# A minibinder for a putative pterin-4-alpha-carbinolamine dehydratase

The target is a putative pterin-4-alpha-carbinolamine dehydratase from Sphaerotilaceae.

Target sequence: MTLADLPTHCSNEVTALSEAEVSDLLDQISGWRLTQGALERRINFPNFHQTMAFVNAVAQLANEQDHHPDMHIAYGRCVVRFNTHSVRGISVNDFICAQLVNAMQPTSA

Starting binder sequence: SLEVPVRIEKDKNYSAKAVPLKDGTFMVFIFDKNGNFVFARSKITPDPKTRLARVKSLDGKKEFIVRFEN

This is the structural model for those sequences.
């Protein structure tokens, strides 16, 4: 399974990915790791204003996808976590949203 | 790739990225010359003939003309 095989938008019809599928997709997506049952990315910012601009963009995206993260916000940092509660694990929706969050990042820093 | 090719017209100090939304509109992300995220706007619809869209910051102080190249 590759990132290119995933749907472009989240849907309600998903199943839990196996550990092998999650590991394979994580190797293909930058900046994310599996931590305590969720895909997690920590993102740093120069100041709180830019942190909140990012947070608000993620919120807009989550509402558009109807798939929502947990976010932990500090001065100059946001930790974004995705999982899929309905399947008690990780689904393709979590990777779709992780890719969309990555579009909010500069090309390789 | 989820990204749609776009560029900012007539402003070399910023760059843009875009992703499609389910309703056929786009979300556009704006970055400064250092690559720092500046802001995003959803529900962007390019003109069907020119492929241009106006993307204005929430406070109205920044406005960009973005060309969609898809």
């Amino acid at each position: 399974m590759t990132l290119a095989d995933l749907p472009t938008h989240c849907s309600n019809e998903v199943t839990a990915l196996s550990e092998a599928e999650v590991s394979d997709l994580l190797d293909q997506i930058s900046g994310w790791r599996l931590t305590q049952g969720a895909l997690e990315r920590r993102i740093n910012f120069p100041n709180f204003h830019q942190t909140m601009a990012f947070v608000n963009a993620v919120a807009q995206l989550a509402n558009e996808q109807d798939h929502h993260p947990d976010m932990h916000i500090a001065y100059g940092r946001c930790v974004v976590r995705f999982n899929t509660h309905s399947v008690r694990g990780i689904s393709v929706n979590d990777f779709i949203c992780a890719q969309l969050v990555n579009a909010m990042q500069p090309t390789s820093a | 790739s989820l990204e749609v090719p776009v560029r900012i017209e007539k402003d070399k100090n910023y760059s843009a990225k875009a992703v499609p939304l389910k309703d056929g509109t786009f979300m556009v992300f704006i970055f400064d010359k250092n690559g720092n995220f500046v802001f995003a706007r959803s529900k962007i619809t390019p003109d069907p003939k020119t492929r241009l869209a106006r993307v204005k910051s929430l406070d109205g102080k920044k406005e960009f003309i973005v060309r969609f190249e898809n």

All structures and outcomes here are computed rather than measured, so the effects on binding, however reasonable they sound, remain predictions.

## The binder's central strands and N-terminus

Step 1 makes Lys17Leu and Met27Val in the starting binder, and the result is far inferior by the score. On the binder's second strand, Lys17 hydrogen-bonds to the backbone of target Gln105, while Met27, on the third, rests against target Ala57, Gln60 and Leu61. The variant has no reliable predicted placement. Leucine lacks lysine's side-chain donor and valine lacks methionine's reach, so either swap could be responsible.

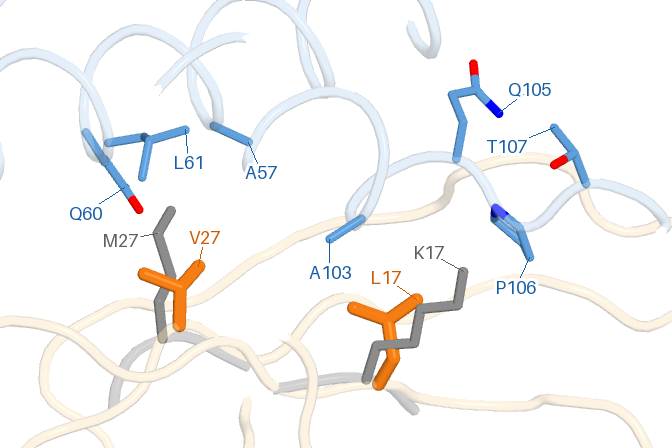
Lys17Leu and Met27Val near target Ala57, Gln60, Leu61 and Gln105, with old side chains in gray, new ones in orange and target residues in blue. Here and below, any dashes link polar atoms that lie close in one sampled model; some don't hold up in repeat predictions, and the text doesn't count them.

Step 2, Leu2Ile with Pro20Lys, is superior by the score and becomes the working design. In the binder's N-terminal loop, Ile2 keeps leucine's packing against target Gln99 and Leu100, though here it misses Thr8. On the second strand, Pro20 only grazes target His9, whereas Lys20 makes a backbone hydrogen bond to it. Removing proline frees a backbone NH and may suit the strand, but the two swaps' contributions cannot be separated.

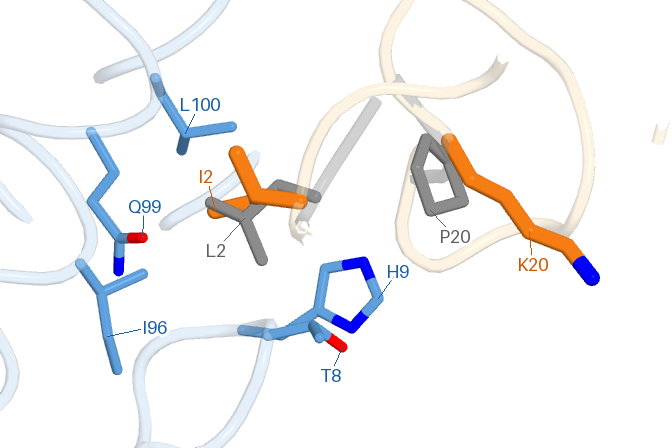
Leu2Ile and Pro20Lys beside target Thr8, His9, Ile96, Gln99 and Leu100.

## Around the binder's fourth strand and loops

Step 3 combines Arg41Ser and Ser42His. By the score the pair is superior, and both swaps are carried forward. Binder Arg41, on the fourth strand, has no lasting contact with the target, while Ser42 in the next loop hydrogen-bonds to target Gln60. Their replacements merely brush Gln60, and binder Met27 loses its contact with target Ala57. These contacts do not explain the gain.

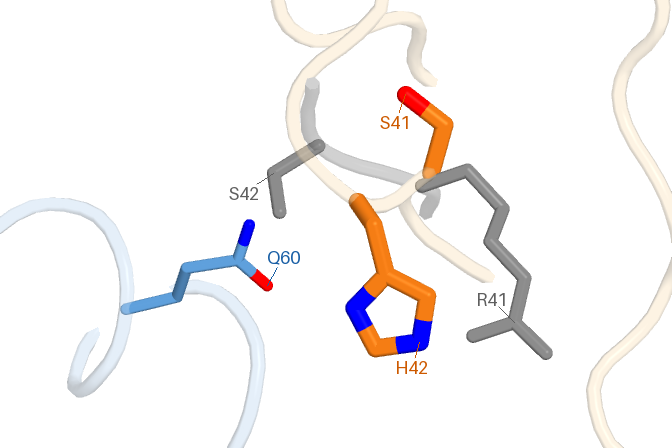
Arg41Ser and Ser42His next to target Gln60.

Step 4 pairs Ile2Leu with Phe39Pro and scores as far inferior to the working design. Binder Leu2 touches target Thr8 and Leu100 in place of Gln99 and Leu100. Pro39 reaches target Ala53, where phenylalanine had no regular contact, and binder His42 gains packing and a hydrogen bond with target Gln60. However, binder Glu3 leaves target Ala103, Phe37 leaves Met104, and Lys22 loses its bond to the Gln65 backbone. Since the starting binder accommodates Leu2, the likelier cause is proline distorting the fourth strand.

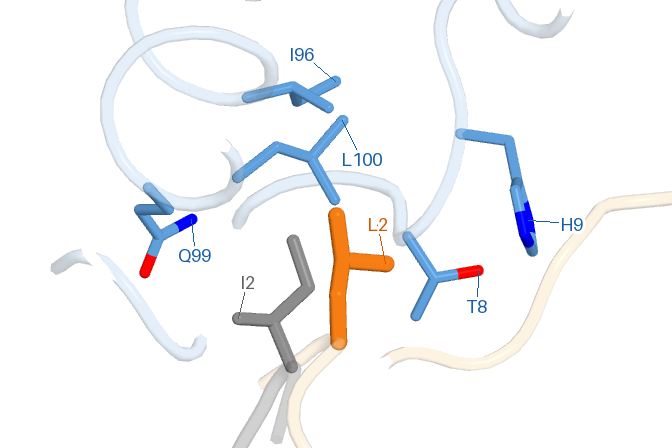
Ile2Leu among target Thr8, His9, Ile96, Gln99 and Leu100.

In step 5, Lys22Glu and Phe29Ile give a design that is far inferior by the score. From a binder loop, Lys22 lies against target His9, Glu64 and Gln65 and forms hydrogen bonds with the latter two. Glu22 keeps only the His9 contact, perhaps because its negative charge is repelled by Glu64. Ile29, on the third strand, still covers target Ala103 and Met104 as phenylalanine does. Despite some gains elsewhere, binder Glu3, Val19 and Leu21 also lose contacts. The charge reversal is a plausible cause, though it is not isolated.

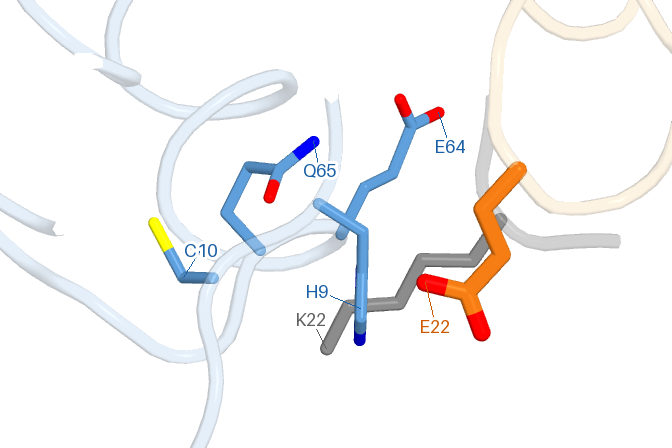
Lys22Glu with target His9, Cys10, Glu64 and Gln65.

Step 6 is the single swap Ala40Tyr, which proves superior by the score and joins the working design. From the binder's fourth strand, alanine reaches only target Ala57. Tyrosine extends over Asn56, Ala57 and Gln60, along one face of a target helix. Its ring can cover the small alanine while its hydroxyl tolerates polar neighbors, which probably explains the gain. Binder Lys17 also picks up packing against target Pro106, and His42 against Gln60.

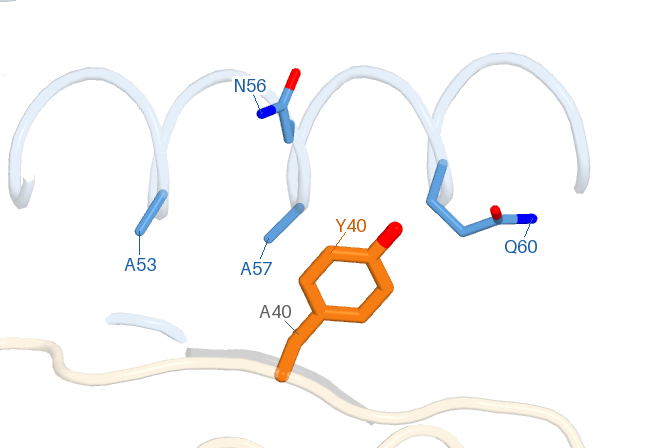
Ala40Tyr against target Ala53, Asn56, Ala57 and Gln60.

## The target's C-terminal segment and the binder's periphery

Step 7 introduces Lys17Tyr and Asp32Asn, and by the score it is far inferior. In the working design, binder Lys17 runs along target Ala103, Pro106 and Thr107 while bonding to the Gln105 backbone. Asp32, in a binder loop, hardly meets target Gln50. No dependable complex is predicted for the variant. A rigid ring may be a poor substitute for lysine's flexible chain, but the lost charge at position 32 could also matter.

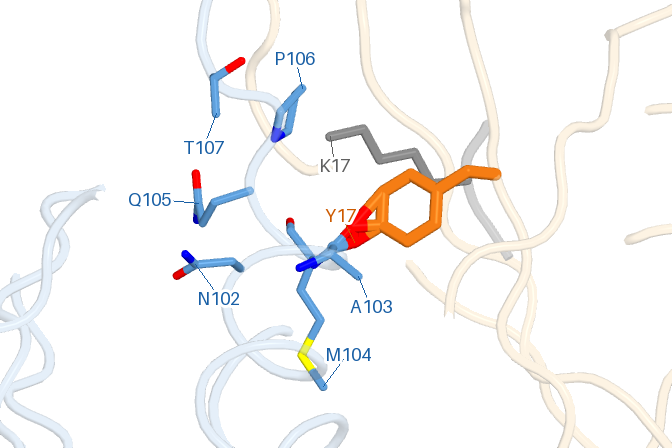
Lys17Tyr beside the target segment from Asn102 to Thr107.

Phe31Gln, alone in step 8, is far inferior by the score. Phe31, on the binder's third strand, lies against target Met104, Gln105 and Pro106, where a helix gives way to the C-terminal loop. With glutamine there, the binder has no convincing modelled position on the target. Methionine and proline are good partners for an aromatic face, and a polar amide probably cannot supply the same nonpolar cover.

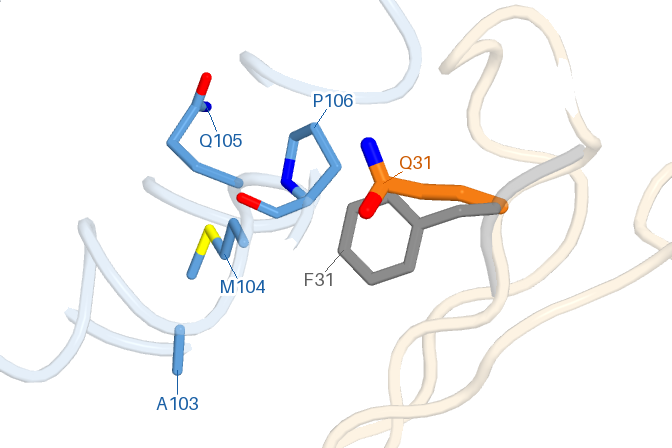
Phe31Gln, with the variant overlaid on the earlier design's pose, near target Ala103, Met104, Gln105 and Pro106.

Step 9 makes Ile44Val and Ile65Thr, and the score is essentially unchanged, so the working design stays as it is. Position 44 lies in a binder loop and position 65 on its sixth strand. Neither holds a contact with the target before or after the swaps, which fits the neutral outcome.

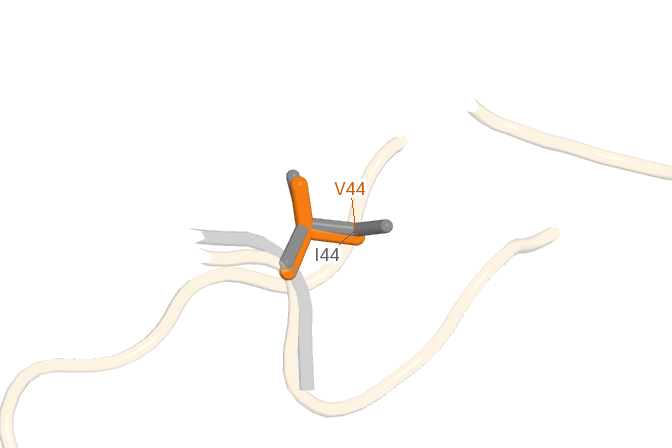
Ile44Val, with no target residue near enough to be drawn.

## Binder positions facing target Glu64, Gln50 and Gln105

Step 10 is Leu21Phe, an inferior design by the score. Leu21, on the binder's second strand, leans on target Glu64. Phenylalanine keeps that contact and adds target Leu61, but neighboring binder Lys22 loses its packing and backbone bond with Glu64, as well as its bond to the Cys10 backbone. The larger ring seems to displace the adjacent loop, so an added contact comes at a greater cost next door.

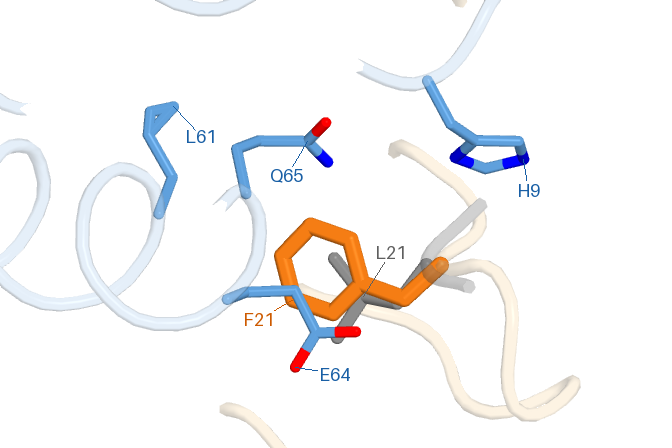
Leu21Phe near target His9, Leu61, Glu64 and Gln65.

With Lys17Arg and Leu21Arg, step 11 comes out far inferior by the score. The prediction settles on no trustworthy arrangement, so nothing can be said of what replaces binder Lys17's bond to target Gln105 or Leu21's packing on Glu64. Arginine preserves the charge at position 17 and could in principle pair with Glu64 from position 21. Its broad guanidinium group may simply fit poorly at one site or both.

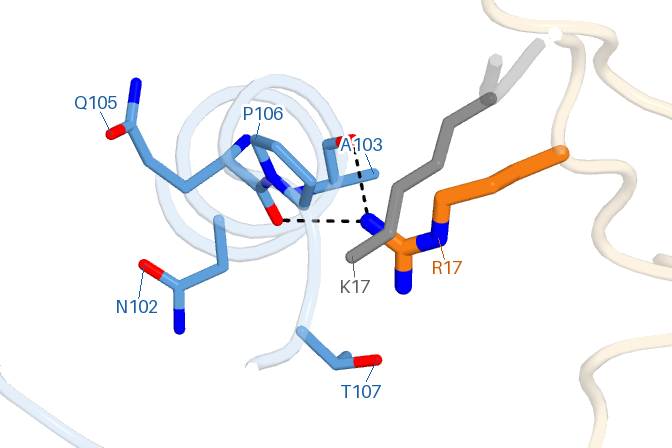
Lys17Arg with target Asn102, Ala103, Gln105, Pro106 and Thr107.

Step 12 brings together Phe31Met and Asn36Val, and the score marks it as far inferior. Binder Phe31 covers target Met104 through Pro106, and Asn36, in a loop, touches target Pro46. The variant again yields no reliable docked structure. Taken with step 8, this suggests that position 31 needs a flat ring as well as nonpolar character, although valine may independently disturb the loop.

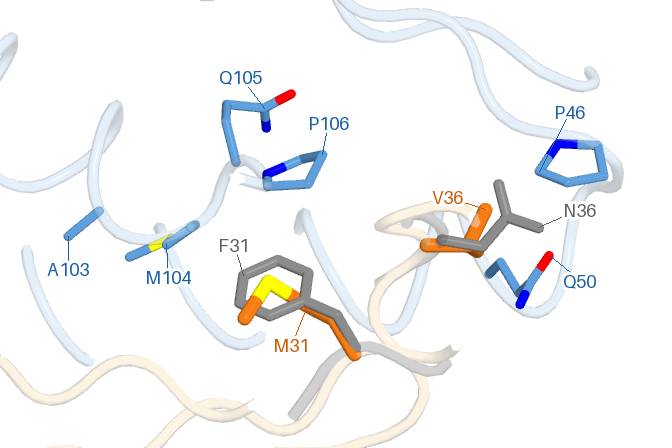
Phe31Met and Asn36Val, overlaid on the earlier design's pose, near target Pro46, Gln50 and Ala103 through Pro106.

Step 13 changes one residue, Asp32Ile, and is far inferior by the score. Binder Asp32 only skims target Gln50, and isoleucine makes no persistent contact. The losses appear elsewhere: binder Lys17 leaves target Pro106, Phe37 leaves Met104, and Lys22 loses its bond to the Gln65 backbone. Aspartate often stabilizes turns by accepting hydrogen bonds from nearby backbone, so it may organize the loop between binder Phe31 and Phe37. A residue can matter greatly while making little contact itself.

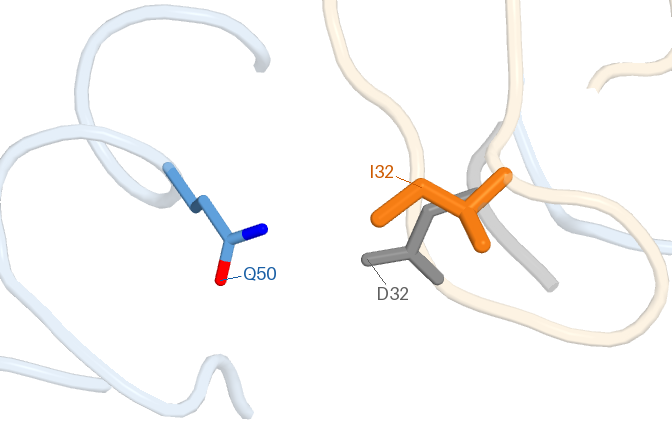
Asp32Ile near target Gln50.

Step 14, Lys17Val with Lys20Pro, falls far below the working design by the score, and its placement on the target is uncertain. Valine cannot reproduce binder Lys17's reach along target Ala103, Pro106 and Thr107 or its side-chain hydrogen bonding. Binder Lys20 has no stable target contact by this stage, but proline may constrain the strand. The starting binder has Pro20 and still forms an interface, which points toward position 17 without proving it responsible.

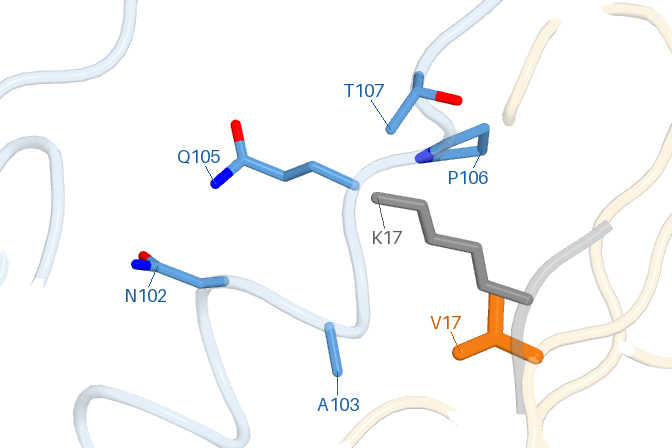
Lys17Val alongside target Asn102, Ala103, Gln105, Pro106 and Thr107.

In step 15, Leu21Ile and Asp32Thr together are inferior by the score. Binder Ile21 still touches target Glu64, but Lys22 loses its packing and backbone bond there, much as with Phe21. Leucine's particular shape may therefore be what lets its neighbor settle. Thr32 gives up the faint contact with target Gln50, and binder Asn36 comes away from target Pro46, consistent with a shifted loop. Either swap could contribute.

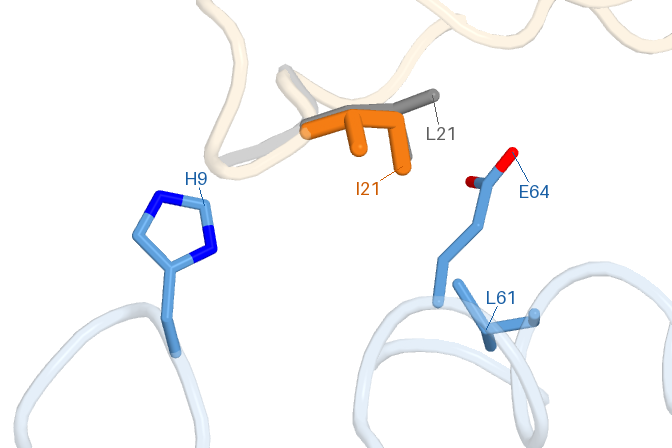
Leu21Ile near target His9, Leu61 and Glu64.

## The helix face around target Ala53 and Phe54

Step 16 makes Phe37Leu and His42Ser, and the score finds it inferior. From a binder loop, Phe37 sits against target Ala53, Phe54, Ala57 and Met104, with a backbone hydrogen bond to Gln50. Leucine only brushes Ala53, Phe54 and Ala57 and appears too small to fill this nonpolar patch. Binder Ser42 keeps just a trace of histidine's packing on target Gln60, while Asn36 gains a contact with Gln50. The lost ring at position 37 is a likely cause, but both swaps reduce packing.

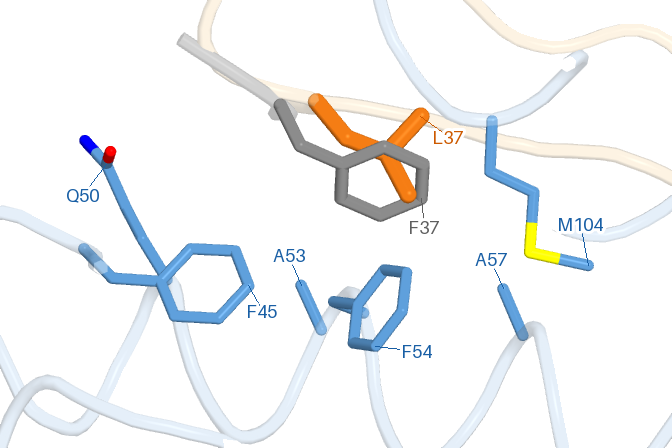
Phe37Leu against target Phe45, Gln50, Ala53, Phe54, Ala57 and Met104.

Step 17 combines Phe31Trp and Phe37Ile, for a result inferior by the score. Binder Trp31 retains the contacts with target Met104, Gln105 and Pro106, supporting the idea that an aromatic ring suits this spot. Ile37 keeps the backbone bond to target Gln50 but loses phenylalanine's nonpolar packing. Binder Tyr40 gains target Ala53 and Asn36 shifts from Pro46 to Gln50, while Lys17 leaves Pro106 and Phe29 leaves Ala103. An underfilled patch at position 37 would fit both this step and the previous one, though tryptophan's bulk may add to the loss.

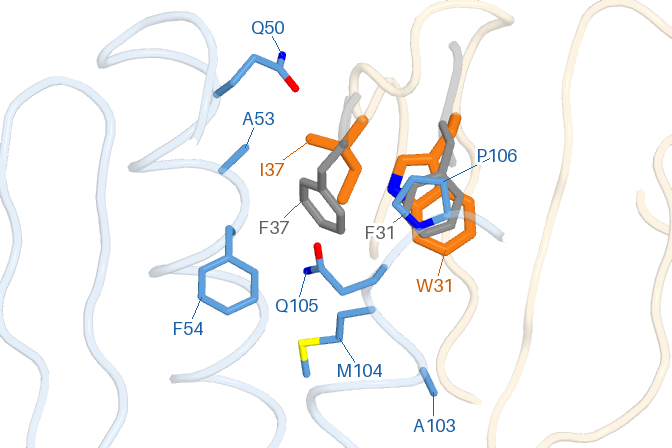
Phe31Trp and Phe37Ile with target Gln50, Ala53, Phe54 and Ala103 through Pro106.

## What the target wants from a binder

The best design is the one from step 6, carrying Leu2Ile, Pro20Lys, Ala40Tyr, Arg41Ser and Ser42His. It is far superior to the starting binder by the score, and its interface is predicted with confidence.

Final binder sequence: SIEVPVRIEKDKNYSAKAVKLKDGTFMVFIFDKNGNFVFYSHKITPDPKTRLARVKSLDGKKEFIVRFEN

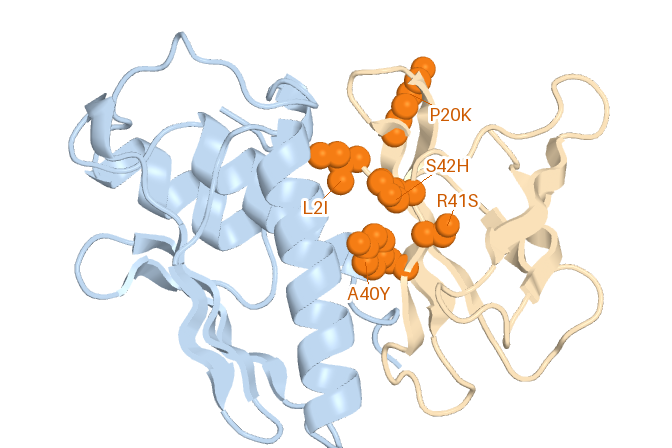
The whole final complex, with the target pale blue, the binder pale orange and the side chains that differ from the start as orange spheres.

The predictions favor aromatic cover over the target's helices and C-terminal loop. Binder Phe37 fills the patch at target Ala53, Phe54, Ala57 and Met104, Phe31 covers Met104 through Pro106, and Tyr40 spans Asn56, Ala57 and Gln60. Single swaps support Phe31 and Tyr40 directly, while the case for Phe37 rests on paired swaps. Binder Ile2, Val19, Met27 and Phe29 supply further nonpolar packing, and His42 rests on target Gln60.

At the edges, the predictions favor long, flexible, positive side chains: binder Lys17 toward the target Gln105 backbone and Lys22 toward Glu64 and Gln65, although neither is changed alone. Binder Leu21 and Asp32 are worth keeping, apparently because they position other contacts. The changes to avoid are a polar amide at binder position 31, a bulkier ring at 21 and a branched nonpolar residue at 32, and, more tentatively, smaller aliphatic side chains at 37, a negative charge facing target Glu64 and proline within the binder's strands.